Researcher: The target is an OST-HTH/LOTUS domain-containing protein from Sphingomonadaceae.

Target sequence: MKKPPTAAVPLIRTALAQLDDLDSWHSLGAVGSRLNVLLSDFDPRTYGCSKLLSLIEKSGAFNVRRDDLRVYIRPKKD

Starting nanobody, numbered sequentially: QVQLQESGGGLVQAGGSLRLSCAASGRTFSIDYMGWFRQAPGKEREFVATISWDTGAAYYTDSVKGRFTISRDNAKNTVYLQMNSLKPDDTAVYYCAAEAFTKNWWSTELIPLYWGQGTQVTVSS

Computed backbone of the complex, before any changes:
């Protein structure tokens, strides 16, 4: 049974907090690496997504920024 | 492979509008994002806008935000760039690009795998 994308938000927020400053822009790769450390069997397909960025986008809880070919994320403000 | 065909470029006065189209053909189901880059004379090619095939999420470089709108028609494998309030600084060759992540779920870069040949946009003052 697949979980909704919003169910991933606490884990992703935890990963961001561990990378340094929660409110900073973090590269998608850094977030992915940290998620793997937090949960070694982490897989976006648990949430119906084939890619981490799609999961982040569908969750609705993160701002996404492009800098040329690189993707950065940070949490949305409440 | 994927082939991209741009159209809609041209000459327009400052403050005017243009709509670019990019039709994709071939094995398009492997593409994660489609969008636009531009290159002005003597400058490096720069990102303009992109849209996710899967989610419809759109991203823009700061200089065009609020003036340009990217949209998609998945049934036609086509993306559109509506360019309003055009400025002379928007003069460039606009390239459609089809982007994909590597096969890893944690990929950090979108890779522009396929490029169109470009369409000229000229904004006169």
């Amino acid at each position: 049974m697949k979980k909704p994308p919003t169910a991933a938000v606490p884990l992703i927020r935890t990963a961001l907090a561990q990378l340094d400053d929660l409110d900073s822009w973090h590269s998608l790769g850094a977030v992915g690496s940290r998620l793997n450390v937090l949960l070694s069997d982490f897989d976006p397909r648990t949430y119906g997504c084939s890619k981490l960025l799609s999961l982040i986008e569908k969750s609705g809880a993160f701002n996404v920024r492009r800098d040329d070919l690189r993707v950065y994320i940070r949490p949305k403000k409440d | 492979q994927v082939q991209l065909q741009e159209s809609g470029g041209g000459l327009v006065q400052a403050g005017g509008s243009l709509r670019l189209s990019c039709a994709a053909s071939g094995r398009t189901f492997s593409i994660d994002y489609m969008g636009w880059f531009r290159q002005a004379p003597g400058k490096e090619r720069e990102f303009v806008a992109t849209i996710s095939w899967d989610t419809g999420a759109a991203y823009y470089t700061d200089s065009v935000k609020g003036r340009f709108t990217i949209s998609r028609d998945n049934a036609k494998n086509t993306v559109y760039l509506q360019m309003n309030s055009l400025k002379p600084d928007d003069t460039a060759v606009y390239y459609c690009a089809a982007e994909a992540f590597t096969k890893n779920w944690w990929s950090t870069e979108l890779i522009p795998l396929y490029w169109g040949q470009g369409t000229q946009v000229t904004v006169s003052s």

Modeller: Every structure and binding outcome here is computed, not measured.

Researcher: Does the first trial, S107→N/L110→T, leave the nanobody binding better or worse?

Modeller: Worse, by prediction. Neither version settles convincingly on the target, so contacts cannot explain these CDR3 changes. The starting design remains the parent sequence.

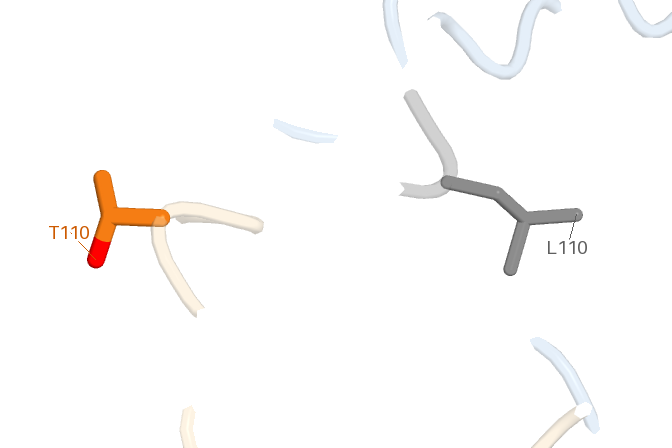
L110→T, with the old binder overlaid on the new pose: old side chain gray, new orange, and no target residue (blue elsewhere) near enough to draw. Each close-up shows one of several predicted models, with close polar atoms joined by dashes; the text counts only contacts that most of the models share.

Researcher: Is the T55→S/L110→F version a better binder?

Modeller: Yes, it is predicted to be, and becomes the parent sequence. A definite pose emerges, with S55 in CDR2 hydrogen-bonding to target E57. F110 lies against target R66, L69 and V71 and makes a backbone hydrogen bond with L69. A broad ring plausibly suits that largely nonpolar patch, though either change could be responsible.

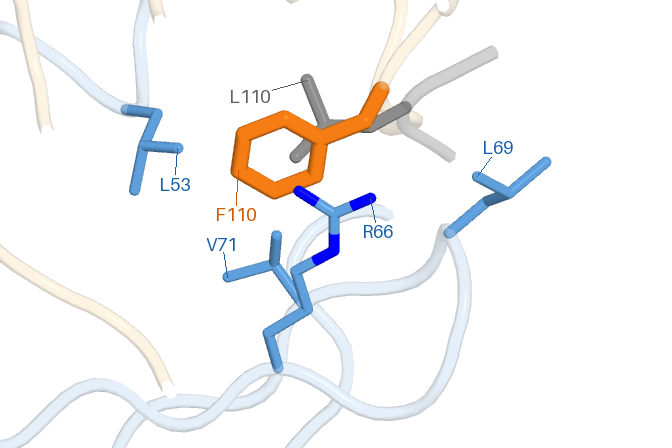
L110→F beside target R66, L69 and V71.

Researcher: Does T50→R/P112→N strengthen the hold?

Modeller: No, predicted binding gets far weaker, with no reliable pose. T50 in CDR2 only grazed target R66, and arginine there may crowd and repel it. Asparagine also replaces the CDR3 proline that rested on target L69.

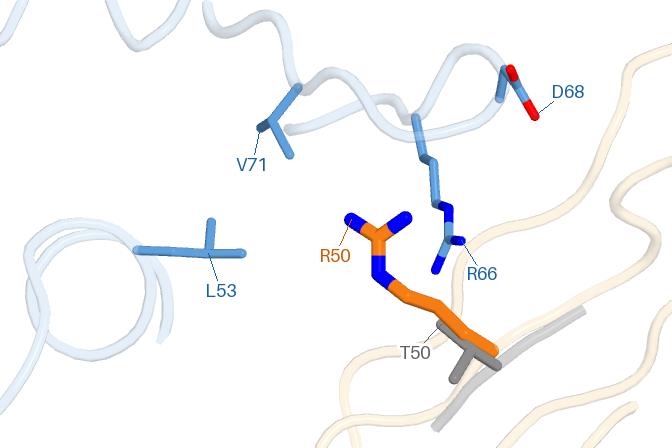
T50→R overlaid on the earlier pose, near target R66 and D68.

Researcher: Is binding better or worse with T102→I/K103→E/W106→L?

Modeller: Far better, as modelled, and this becomes the parent sequence. K103 had no steady contact, whereas E103 nestles against target K51 and L52 and hydrogen-bonds to the backbone of L52 and L53. An acid probably suits these backbone NH groups at a helix's start, beside a lysine. Still, the three CDR3 changes are not separated. I102 gives up threonine's faint touch on K51, and position 106 has no stable contact either way. Binder W105 leaves target F42 and P44, and binder K65 approaches the like-charged target R65.

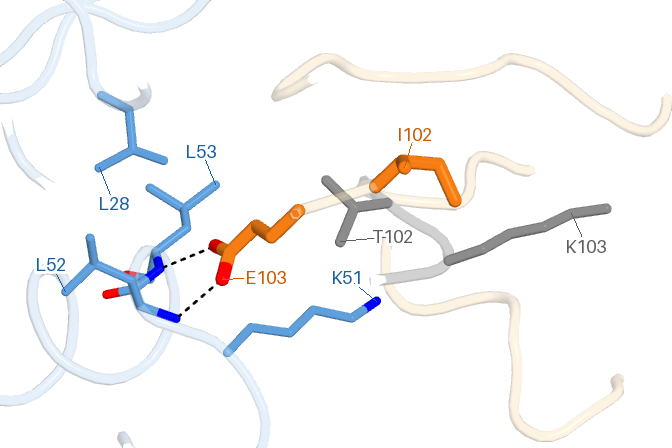
K103→E and T102→I near target K51, L52 and L53, with the old binder overlaid on the new pose.

Researcher: Does D32→N/Y33→L/Y59→S make a better binder?

Modeller: No, a far poorer one is predicted, without a dependable pose. In CDR1, D32 formed a salt bridge with target K51, which neutral asparagine cannot. Y33 and CDR2's Y59 both hydrogen-bonded to target E57, and Y59 leaned on target V64 and R66. Leucine lacks the hydroxyl, and serine the reach.

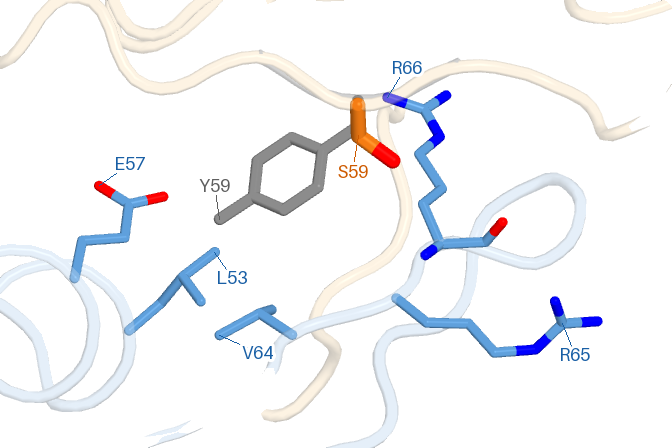
Y59→S overlaid on the earlier pose, near target E57, V64 and R66.

Researcher: Does D32→Y/Y33→G/D54→I tighten the grip?

Modeller: No, the computed grip is far weaker, and placement becomes uncertain. D32 and CDR2's D54 paired with target K51 and K58 respectively. Both charges disappear, along with the tyrosine at target E57, and any of those losses could matter.

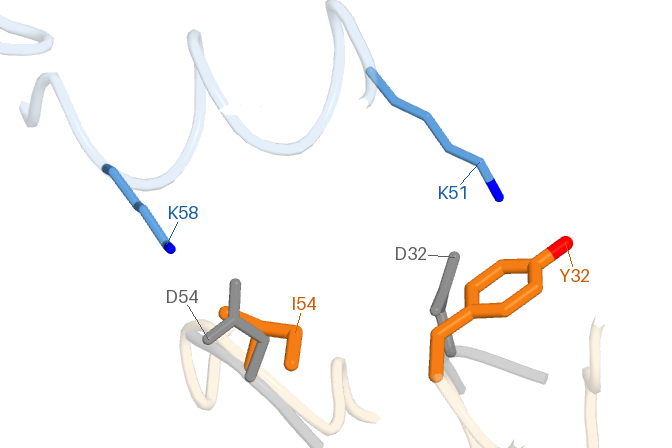
D32→Y and D54→I overlaid on the earlier pose, with target K51 and K58.

Researcher: Better or worse with S30→T/D32→I/Y59→S?

Modeller: Far worse in the prediction, with no clear docking. S30 in CDR1 had no lasting contact, so losing the bridge to target K51 and the ring over target V64 and R66 seems likelier to blame. Keeping Y33 is not enough.

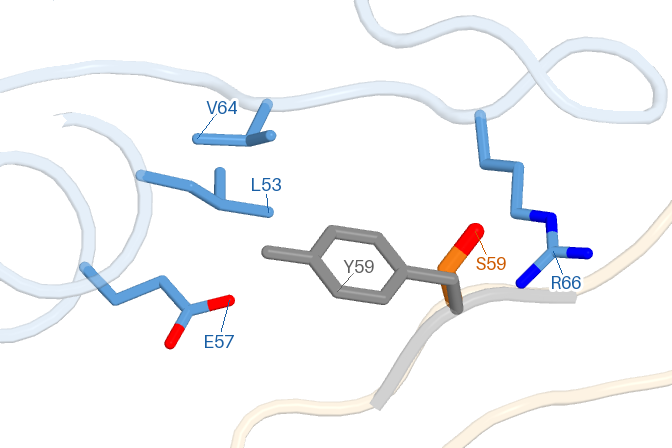
Y59→S overlaid on the earlier pose, beside target L53, E57, V64 and R66.

Researcher: Is T50→D/S55→K/E103→L a better binder than the parent sequence?

Modeller: No, it is expected to be far poorer, and has no trustworthy pose. Aspartate near target R66 sounds complementary, but its effect is masked. S55 bonded to target E57 while touching K58, where lysine may be too bulky or repelled. Leucine cannot accept E103's hydrogen bonds from the target backbone.

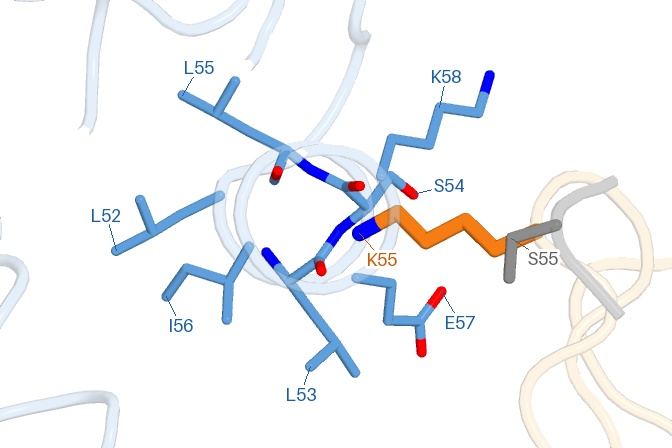
S55→K overlaid on the earlier pose, beside target S54, E57 and K58.

Researcher: Does Y33→N/Y59→N/F110→W strengthen binding?

Modeller: No, modelled binding weakens and the nanobody sits differently. The tyrosines bonded to target E57, but both asparagines bond to target R66 instead, with N59 also resting against it. W110 keeps none of phenylalanine's contacts, perhaps because it is too large or because the pose has moved.

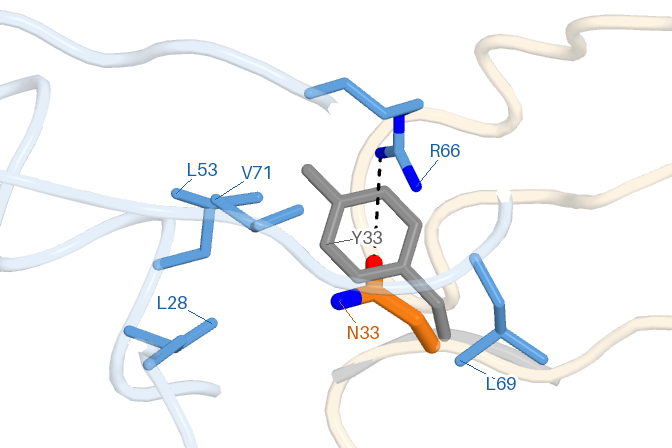
Y33→N near target L53 and R66, with the old binder overlaid on the new pose.

Researcher: Does Y33→D/F101→N leave binding better or worse?

Modeller: Far worse, computationally, with no settled pose. F101 in CDR3 covered target L28, L53 and V71, and its backbone bonded to target K51. Asparagine is probably too small and polar for that hydrophobic cluster, while D33 would bring a negative charge toward target E57.

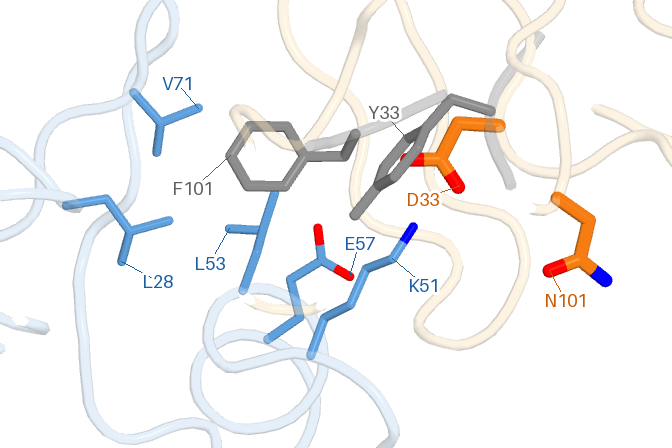
F101→N and Y33→D overlaid on the earlier pose, near target L28, L53, E57 and V71.

Researcher: Is D54→L/E103→S/F110→I the better binder?

Modeller: No, it is predicted to be far poorer and cannot be placed reliably. Leucine forfeits the salt bridge to target K58, serine may not reach the backbone of target L52 and L53, and isoleucine offers less surface than F110 did.

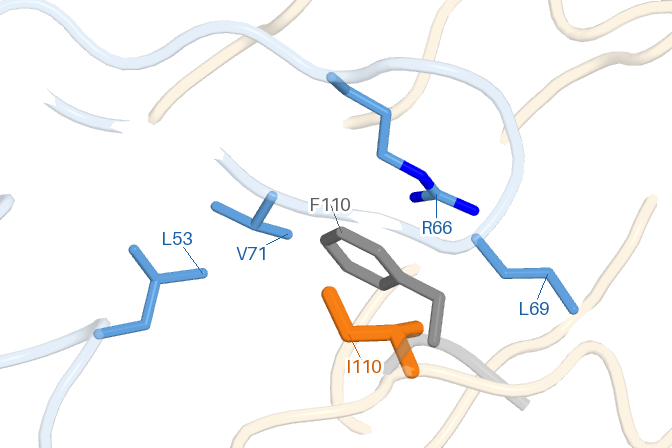
F110→I with target R66, L69 and V71.

Researcher: Does S55→T/F110→L improve the hold?

Modeller: No, restoring these starting residues makes predicted binding far weaker. T55 retains the bond to target E57 and contact with K58, but L110 merely brushes target R66 and L69, without the backbone bond. Binder F101 loses target V71, and E103 loses target K51 and its bond to L52. Binder Y33 gains target L53, and W105 returns to target F42 and P44. I infer that the ring at 110 helps seat the whole CDR3 loop.

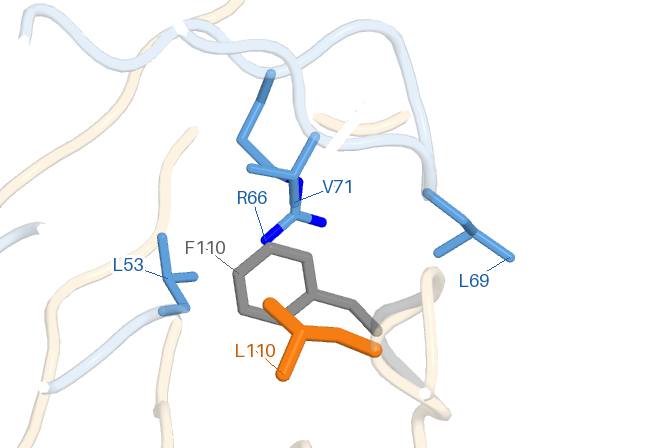
F110→L near target R66, L69 and V71.

Researcher: Better or worse with D32→I/Y33→H/E109→P?

Modeller: Far worse, as computed, with no convincing pose. E109 in CDR3 lay on target L69 and formed a salt bridge with R70. Proline removes that charge and may distort the loop. The bridge to target K51 goes too, and histidine may fall short of target E57.

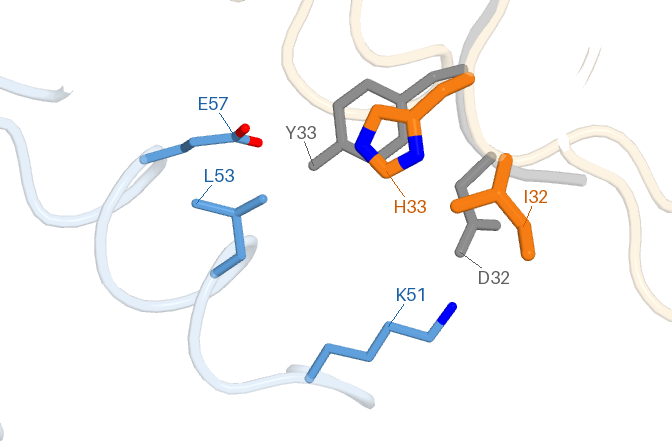
Y33→H and D32→I overlaid on the earlier pose, with target K51, L53 and E57.

Researcher: Would Y33→F/S52→Y/Y59→L be a better binder?

Modeller: No, the prediction is far poorer, and the pose is unresolved. Both hydroxyls that the parent sequence's tyrosines offered target E57 are gone. S52 in CDR2 only skimmed E57, and a tyrosine there may not fit.

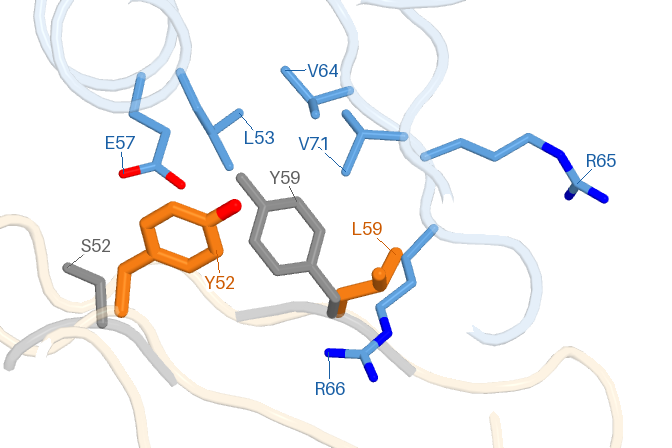
Y59→L and S52→Y overlaid on the earlier pose, near target E57, V64 and R66.

Researcher: Does D54→F/F110→L strengthen binding?

Modeller: No, expected binding is far weaker, with no secure placement. L110 still allowed a pose when paired with T55, so also losing the salt bridge to target K58 may be what dislodges this version.

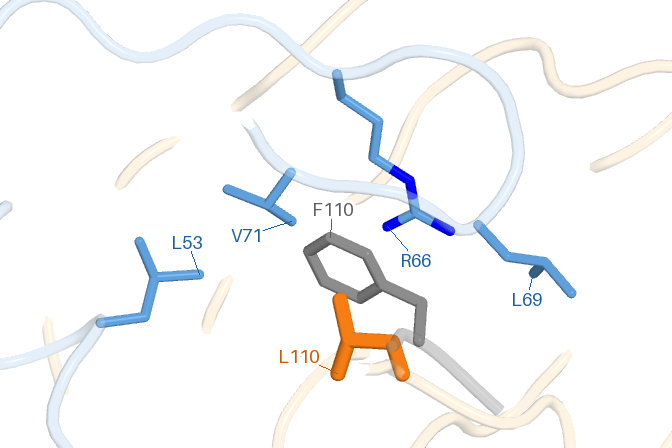
F110→L beside target L53, R66, L69 and V71.

Researcher: Is binding better or worse with F29→D/W53→L/A58→T?

Modeller: Better, by prediction, so this becomes the parent sequence. None of these CDR1 and CDR2 positions touches the target steadily, before or after, so contacts leave the gain unexplained.

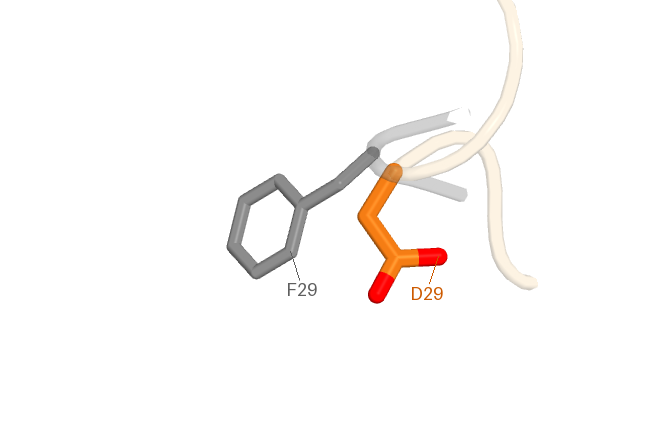
F29→D, with no target residue near enough to draw.

Researcher: Is the E103→D/E109→S/F110→L version a better binder?

Modeller: No, it is modelled as far poorer. D103 keeps the charge but loses glutamate's contacts, suggesting that length matters. S109 lets go of target L69 and R70, and L110 hardly meets target R66 and L69. Binder F101 loses target V71 and its bond to K51. A new bond from binder D54 to target S54, and W105's return to target F42 and P44, do not compensate.

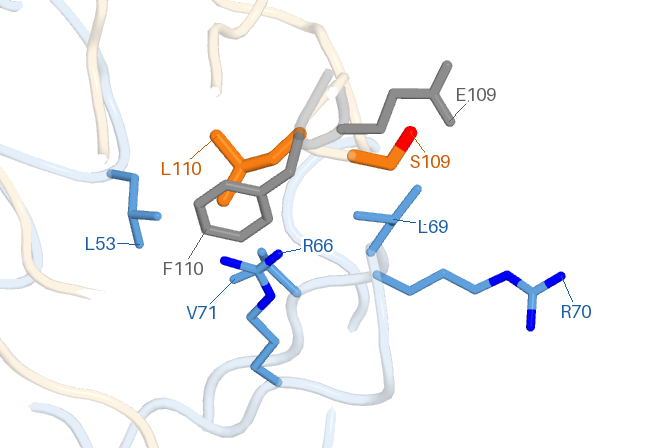
F110→L and E109→S near target R66, L69, R70 and V71.

Researcher: Which design is best overall?

Modeller: The one carrying F29→D/W53→L/T55→S/A58→T/T102→I/K103→E/W106→L/L110→F. It is predicted to bind far better than the start, with a well-defined interface.

Final sequence: QVQLQESGGGLVQAGGSLRLSCAASGRTDSIDYMGWFRQAPGKEREFVATISLDSGATYYTDSVKGRFTISRDNAKNTVYLQMNSLKPDDTAVYYCAAEAFIENWLSTEFIPLYWGQGTQVTVSS

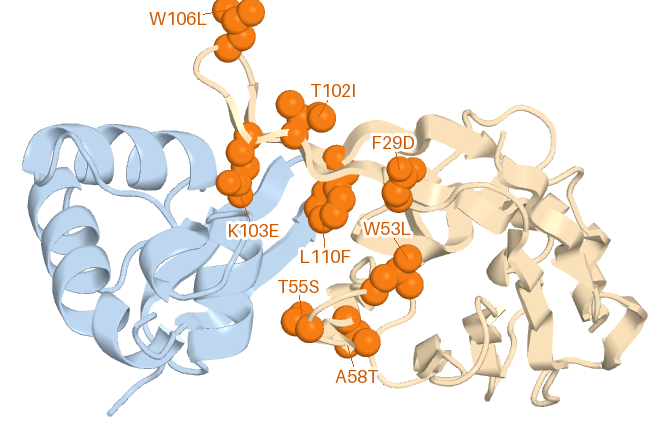
The final complex, target pale blue and binder pale orange, with side chains that differ from the start as orange spheres.

Researcher: What does this target want from a binder?

Modeller: The predictions favor phenylalanines at binder positions 101 and 110, covering target L28, L53, L69 and V71, with P112 also on L69. They favor glutamate at 103 for the backbone of target L52 and L53. Binder Y33, S55 and Y59 supply hydroxyls to target E57. Acids meet the target's positive charges: binder D32 with K51, D54 with K58, D62 with R65, E99 with R66 and E109 with R70.

Changes always came in groups, so each position's importance is inferred. The predictions argue against neutralizing the acids at 32, 54, 103 and 109, shortening E103, replacing the tyrosines at 33 and 59 or either of those phenylalanines, and putting bulky side chains at 50, 52 or 55.